# Reading an Interface One Mutation at a Time: A Minibinder on an Alpha/Beta Hydrolase

The target is an alpha/beta hydrolase family protein from Actinomycetes.

Target sequence: MLVGHSTGGYAVTAATACGLVEPAALCIVDGIVLDDRNASIAEHADVRTTEAADRLRTMFRYGWKADDDQMHAYVEQCVREAGGDWLNAGARPGLVEEVTRRSFMRCGHWWVRRPAIEEVATVTAVEPDAEVFPAVDVYARVTCPMTIVLAEDGFYASRRDEVRAVVDAVPGRRLIDISSNHNVPMTRPADLAAIILNLVRDRAATSTRNVD

Starting binder sequence: SKEFIAYLKLMGLAIPEKVKKAVDSNESSKSSLSQLLKDENVENVIVLDYQFKDENGNLVTGTIIIVKEKPS

The two are predicted to dock like this:
């Protein structure tokens, strides 16, 4: 089973939709594409400019090479600032530190912040007519069981009816609401874990009955 | 904002190859989340974390969790 939160939700959806992976099921946590293709193409056109690429580099700090002292200082800063950050004030103890440390890869003497520069270059190369594009039509290419976990105070809270439509389009798709802001893995890690384990156990129980 | 969410969606399309590499991996992730997923039906858990800042400097996480289930 693949579980994707936020950008991770888009990533596992795209990987499945293009056939790179064939998971037994998807669990998508507040990482949903709802816009029709024409609206999404218009949005994507805006991000292909040099100005948008510069904003993306600054906003995401992608490919940033840090030494040990810089990486540790950045992690400490993120932990200190979490209390004043509405998305992270509710984070469970230690999780801001853990996730921030894991956002770096070790490369020789450097810590390199994800995403890498080459990953971003792939974003700017996506063609508007690609079969897999960040639009709601991507879900027509997802044939495995899919559960959508919607954060009630998250980025898609006002679009629940559109999320419901994605779920209702295919029998066996599920919608689960979670009382959380967008950062579900840090705010509600135990509730998220329980949802994931129930999905695993339900599949195990169904597989046993079908075999016998 | 809508612009930030659009960037998150596009960034997710950049990493499908990383998803594939992690699925093909036999590595295990040491994380608080992988510890919560200990179960008789779970063989292994791999966690990939991405992190971004929005226009206001708020930290947004993007997490991928690969749950390798026990066969049978």
């Amino acid at each position: 089973m693949l579980v994707g939160h936020s950008t991770g939700g888009y990533a596992v959806t795209a990987a499945t939709a293009c056939g790179l992976v064939e998971p037994a099921a998807l669990c998508i946590v507040d990482g949903i594409v709802l816009d029709d293709r024409n609206a999404s193409i218009a949005e994507h056109a805006d991000v292909r400019t040099t100005e948008a690429a510069d904003r993306l580099r600054t906003m995401f700090r992608y490919g940033w090479k840090a030494d040990d002292d810089q990486m540790h200082a950045y992690v400490e800063q993120c932990v200190r600032e979490a209390g004043g950050d509405w998305l992270n004030a509710g984070a469970r103890p230690g999780l801001v530190e853990e996730v921030t440390r894991r956002s770096f890869m070790r490369c020789g003497h450097w810590w390199v912040r994800r995403p890498a520069i080459e990953e971003v270059a792939t974003v700017t190369a996506v063609e508007p007519d690609a079969e897999v594009f960040p639009a709601v039509d991507v879900y027509a290419r997802v044939t495995c069981p899919m559960t959508i976990v919607l954060a009630e105070d998250g980025f898609y809270a006002s679009r629940r009816d559109e999320v419901r439509a994605v779920v209702d389009a295919v029998p066996g798709r599920r919608l689960i609401d979670i009382s959380s802001n967008h950062n579900v893995p840090m705010t509600r890690p135990a509730d998220l874990a329980a949802i994931i384990l129930n999905l695993v156990r339900d599949r195990a129980a169904t597989s046993t009955r079908n075999v016998d | 904002s809508k612009e930030f969410i659009a960037y998150l969606k596009l960034m997710g399309l950049a990493i499908p190859e990383k998803v594939k590499k992690a699925v093909d991996s036999n590595e295990s992730s040491k994380s608080s989340l992988s510890q919560l997923l200990k179960d008789e039906n779970v063989e292994n858990v791999i966690v990939l974390d991405y992190q971004f800042k929005d226009e206001n400097g708020n930290l947004v996480t993007g997490t991928i969790i690969i749950v390798k289930e026990k066969p049978s």

Read every binding effect here as a prediction: the structures and the outcomes are both computed from models, not measured.

## Step 1: L36M and Q51E

Do L36M and Q51E, made together, render the binder less effective at binding the target? Yes, the pair is predicted to be less effective, so the starting design remains the current lead.

Binder L36 sits on helix 2, where it packs against target P189 and A193. As methionine it keeps only P189. Binder Q51, on strand 1, hydrogen-bonds to target T100 and R113 and also rests on T100. As glutamate it forms a salt bridge with R113, but its contacts with T100 are gone. One charged pair may not repay what a neutral side chain was doing with two neighbors, though the two mutations can't be separated here.

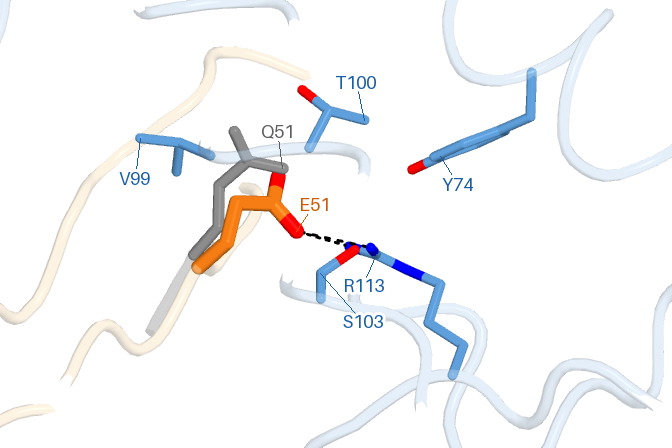
Close-up of Q51E, with the old side chain gray, the new one orange and target residues Y74, V99, T100, S103 and R113 blue. Throughout, dashed lines are the polar contacts of just the one model drawn; only those that persist from model to model count as bonds in the text.

## Step 2: G12I

Does G12I weaken or strengthen binding to the target? It weakens it, according to the prediction, and the current lead stays in place.

Binder G12 lies on helix 1, close to target T7, Y10 and A11 but making little contact with them. Isoleucine reaches further, touching target Y10, A14, V132 and P134. That looks like a gain in greasy contact, yet nearby binder L8 loses its backbone hydrogen bond to target T7. A likely reading is that the added bulk disturbs a place where the helix needs to sit close.

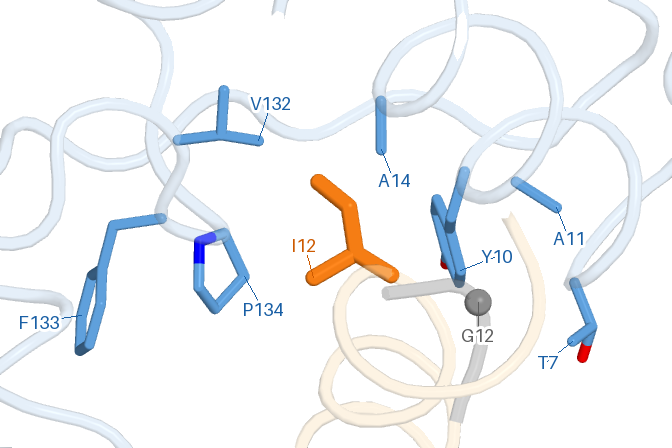
Close-up of G12I, with target residues T7, Y10, A11, A14, V132, F133 and P134.

## Step 3: K9E and L37S

What are K9E and L37S, taken together, likely to do to binding? They are likely to diminish it, so neither is carried forward.

Binder K9, on helix 1, forms salt bridges with target D35 and E43 and packs on Y10, V33 and P134. Glutamate keeps much of the packing and picks up a hydrogen bond to target H44, but both salt bridges disappear. On helix 2, binder L37 packs on target A193, I196 and L197, and serine holds on to none of them. Both losses fit the prediction: a negative charge now faces two acids, and a small polar group replaces a greasy one. How much each matters is unknown.

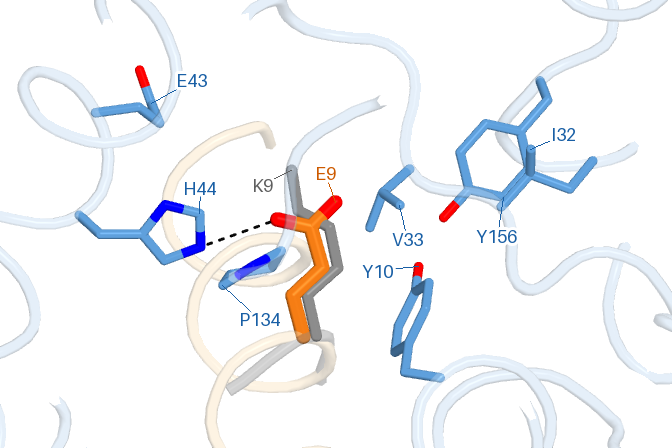
Close-up of K9E, with target residues Y10, I32, V33, E43, H44, P134 and Y156.

## Step 4: V23W

Does V23W improve complementarity at the interface with the target? No, binding is predicted to be essentially unchanged, and the current lead keeps its valine.

Binder V23 is near the end of helix 1 and packs on target V21. Tryptophan still touches V21 and adds target L2 and P23. Elsewhere, binder Q51 loses its hydrogen bond to target R113, and binder V67 no longer packs on target M1. The larger aromatic surface perhaps gains about as much as is lost in those shifts.

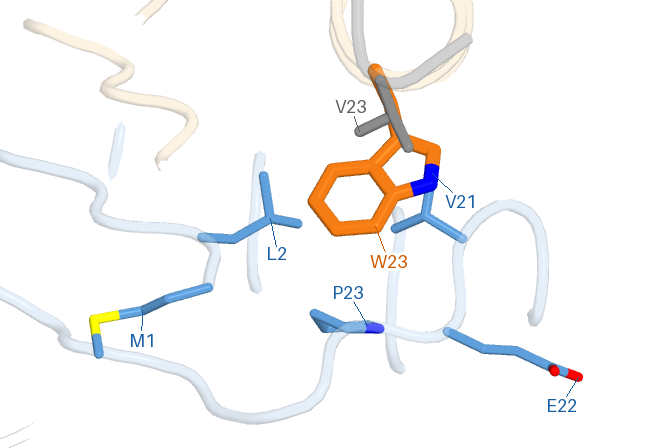
Close-up of V23W, with target residues M1, L2, V21, E22 and P23.

## Step 5: T63K

Does T63K render the binder less effective at binding the target? No, it is predicted to be more effective, and T63K joins the current lead.

Binder residue 63 is on strand 2, where its backbone pairs with the backbone of target H5. That pairing survives the mutation. What changes is the side chain: threonine has no listed contact of its own, while the longer lysine packs on target P185. The extra reach is a plausible source of the gain, helped perhaps by small shifts on helix 1, where binder L8 now meets target F155 and binder A14 meets V120.

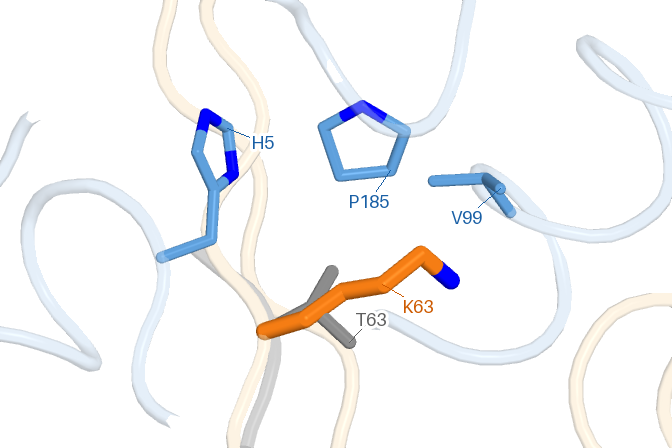
Close-up of T63K, with target residues H5, V99 and P185.

## Step 6: K18Q

Does K18Q weaken or strengthen binding to the target? Neither; the prediction holds steady, and the current lead keeps K18.

Binder K18, on helix 1, forms a salt bridge with target E119 and packs against it. Glutamine gives up the charge but still hydrogen-bonds to E119 and packs on it. The same partner is held in a different way, which probably explains why so little changes. At this spot, a polar side chain that can reach E119 seems to be enough.

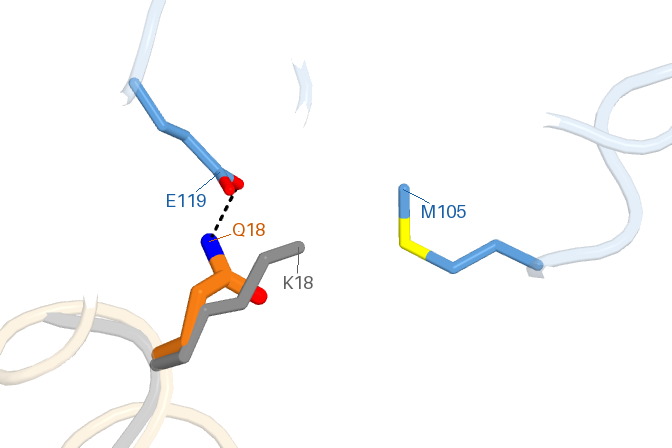
Close-up of K18Q, with target residues M105 and E119.

## Step 7: I66E

What's I66E likely to do to binding? Likely nothing much, so the current lead stays as it is.

Binder I66 is on strand 2 and packs on target L2. Glutamate only grazes target M1 and L2. Swapping a greasy residue for a charged one would often be costly, but I66 has just one packing partner, so there may be little to lose. Some contacts on helix 1 also rearrange: binder L8 leaves target F60, while binder M11 gains V123.

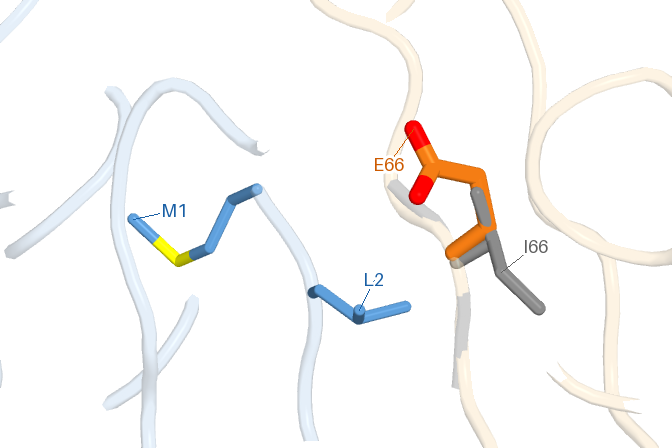
Close-up of I66E, with target residues M1 and L2.

## Step 8: L59M and I64V

Do L59M and I64V together improve complementarity at the interface with the target? Yes, binding is predicted to improve, and both mutations enter the current lead.

Both positions are on strand 2. Binder L59 packs on target C78, and its backbone hydrogen-bonds to target D85, N88 and N183. Methionine keeps all three hydrogen bonds but loses the packing on C78. Binder I64 packs on target G8 and V12, and the slightly smaller valine does the same. Nothing in these contacts explains the gain, and since the mutations arrive together, neither can claim it.

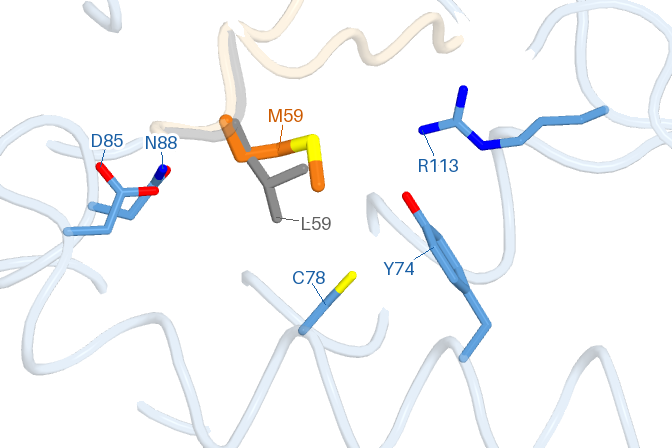
Close-up of L59M, with target residues Y74, C78, D85, N88 and R113.

## Step 9: E17L and N58R

Do E17L and N58R render the binder less effective at binding the target? Yes, much less effective by prediction, and the current lead is kept.

Binder E17, on helix 1, packs on target L20. Leucine might be expected to suit a leucine neighbor, yet it keeps no steady contact. Binder N58, on strand 2, packs on target D85 and L87, whereas arginine moves to W86. Binder L8 also loses its backbone hydrogen bond to target T7. These are modest changes for so large a predicted drop, so the contacts leave much of it unexplained, and the pair can't be split.

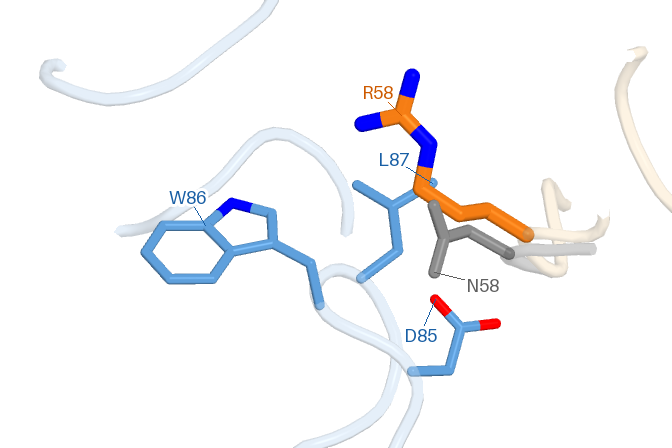
Close-up of N58R, with target residues D85, W86 and L87.

## Step 10: S32K

Does S32K weaken or strengthen binding to the target? It weakens it, the model predicts, and S32 stays in the current lead.

Binder S32 is on helix 2 and holds target E98 twice, through a backbone hydrogen bond and through one from its side chain. Lysine keeps the backbone bond and packs on E98, but the side-chain hydrogen bond is gone. Opposite charges might suggest a salt bridge here, yet none appears in the model. The short serine seems to fit this contact better than a long, flexible chain.

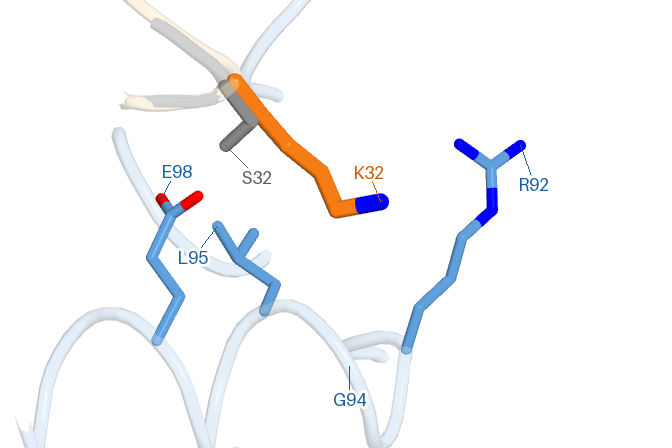
Close-up of S32K, with target residues R92, G94, L95 and E98.

## Step 11: E3Q and S31R

What are E3Q and S31R likely to do to binding? They are likely to diminish it strongly, so the current lead carries on without them.

Binder E3, on helix 1, forms a salt bridge with target R55. Glutamine lacks the charge and hardly touches R55. Binder S31, in the loop before helix 2, packs on target R102, while arginine there makes only slight contact with E98 and R102. Losing the E3 salt bridge is a reasonable suspect, but the pair was tested only as a pair.

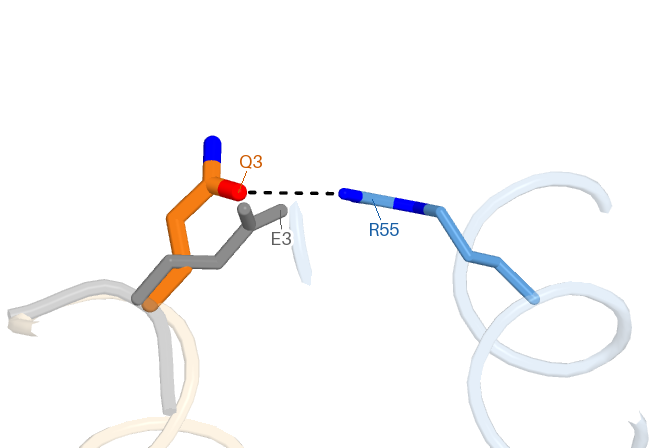
Close-up of E3Q, with target residue R55.

## Step 12: S32Y and D49E

Do S32Y and D49E improve complementarity at the interface with the target? No, binding is predicted to worsen sharply, and the current lead is unchanged.

At binder position 32, tyrosine packs on target L95 and P185, but both hydrogen bonds to E98 vanish. At position 49, on strand 1, aspartate and glutamate each form a salt bridge with target R102, and glutamate adds packing on V99. Farther away, binder K9 loses its salt bridge to target D35. The bulky ring displacing the serine contacts is one possible cause, though the pairing with D49E leaves that open.

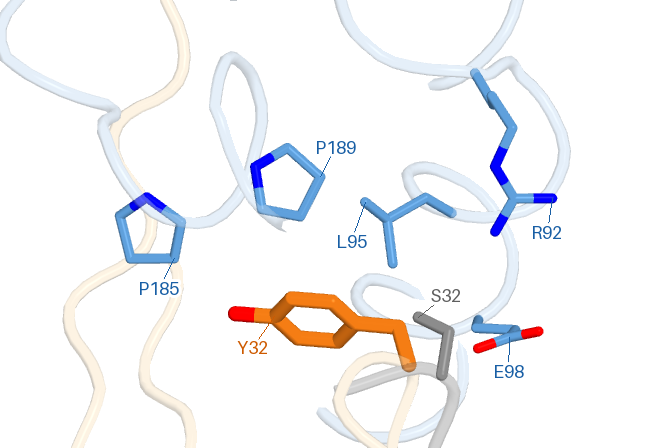
Close-up of S32Y, with target residues R92, L95, E98, P185 and P189.

## Step 13: V64D

Does V64D render the binder less effective at binding the target? Yes, far less effective by prediction, so V64 remains.

Binder V64, on strand 2, packs on target G8 and V12. With aspartate, the model no longer settles on a trustworthy placement of the binder, so there are no new contacts to interpret. The likely reason is simple: a charged side chain is a poor match for a nonpolar spot.

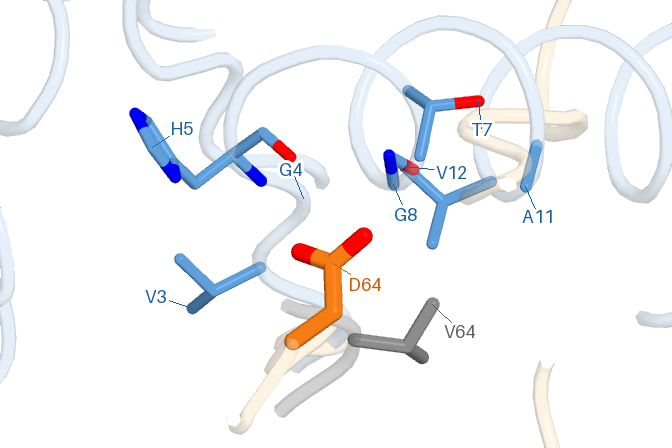
Close-up of V64D, with the variant laid onto the earlier design's pose and target residues V3, G4, H5, T7, G8, A11 and V12 drawn.

## Step 14: M11Y and D49Y

Do M11Y and D49Y weaken or strengthen binding to the target? They weaken it, and by a wide margin in the prediction, so the current lead holds.

Binder M11, on helix 1, packs on target L56, F60, Y62, P115 and V120. Tyrosine keeps P115, adds V123 and E119, and hydrogen-bonds to E119, but it leaves the other four. At binder position 49, tyrosine gains a hydrogen bond to target E98 and packs on E98, V99 and R102, at the price of the salt bridge with R102. New polar contacts may not make up for the lost greasy packing and charge pairing, but the shares can't be assigned.

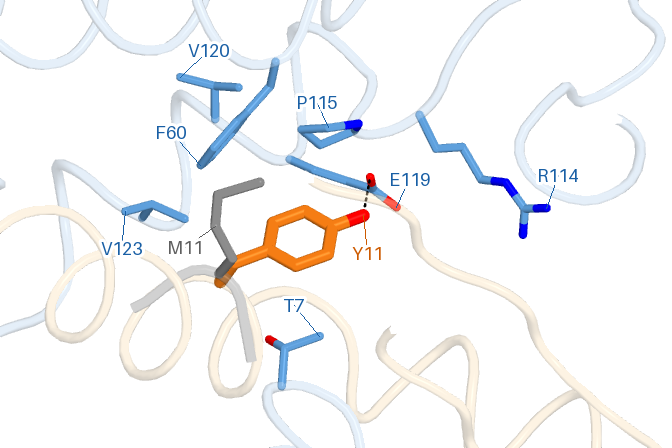
Close-up of M11Y, with target residues T7, F60, R114, P115, E119, V120 and V123.

## Step 15: K2E and K20L

What are K2E and K20L likely to do to binding? They are likely to diminish it greatly, and neither is kept.

Both residues are on helix 1. Binder K2 lies near target E43 without firm contact, and glutamate sits in the same place, now with a like charge. Binder K20 packs on target L20 and V21, and leucine packs on the same two. Locally, then, little changes. Binder F4 does lose target M59, and binder L37 loses A193, but the contacts don't fully explain so large a drop.

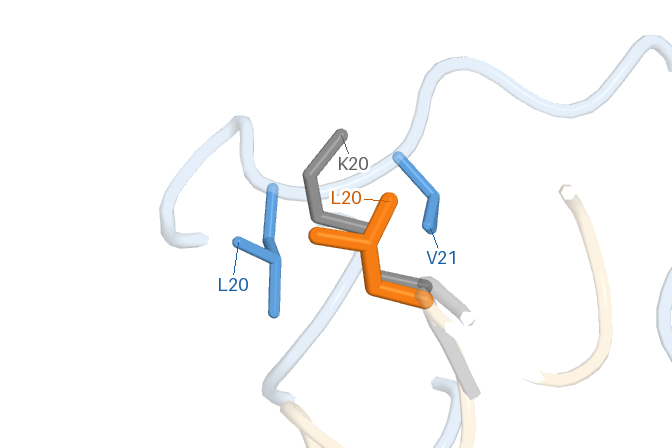
Close-up of K20L, with target residues L20 and V21.

## The finished design

The overall best is the lead from step 8, which carries T63K, L59M and I64V. It is predicted to bind far better than the starting design.

Final binder sequence: SKEFIAYLKLMGLAIPEKVKKAVDSNESSKSSLSQLLKDENVENVIVLDYQFKDENGNMVTGKVIIVKEKPS

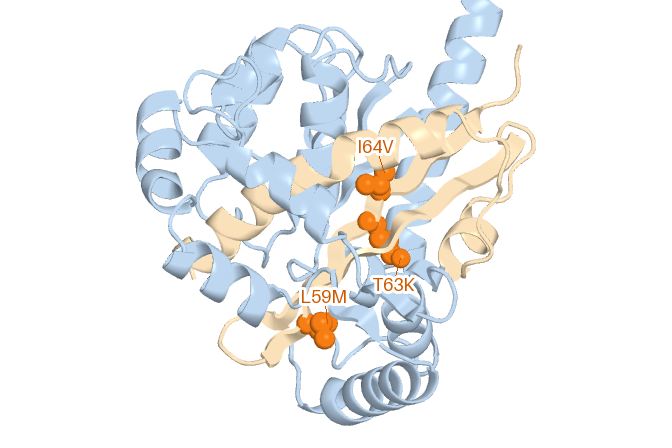
The whole final complex, with the target pale blue, the binder pale orange and the side chains that differ from the start, at positions 59, 63 and 64, shown as orange spheres.

## What this target wants from a binder

The predictions favor a helix 1 that is greasy where it meets the target's nonpolar patches and charged where it meets ionic partners. Binder M11 covers target L56, F60, Y62, P115 and V120, and a flexible nonpolar side chain looks suited to that, although M11Y was tried only alongside D49Y. Position 12 favors glycine over bulky isoleucine. K9 faces target D35 and E43, and E3 faces R55. Keeping those charges seems wise, with some doubt, because each was changed only in a pair. Position 18 is more forgiving, since lysine and glutamine both hold E119.

On helix 2, serine at position 32 suits target E98. Lysine does worse there by itself, and tyrosine does worse as part of a pair. Leucines at 36 and 37 cover a nonpolar patch that includes A193, again with the caution that both were tested only in pairs.

On strand 1, neutral Q51 and acidic D49 are the safer choices near target T100, R113 and R102, though that evidence also comes from pairs. On strand 2, position 64 wants a modest nonpolar side chain and not a charge, while position 63 gains from a lysine long enough to reach P185. Positions 23 and 66 tolerate very different side chains, so they offer freedom more than leverage.

What to avoid, then, is bulk at position 12, a charge at position 64, and trading away the serine at 32. It also pays to be wary of judging a mutation by its new contacts alone: several that gained neighbors are still predicted to bind worse.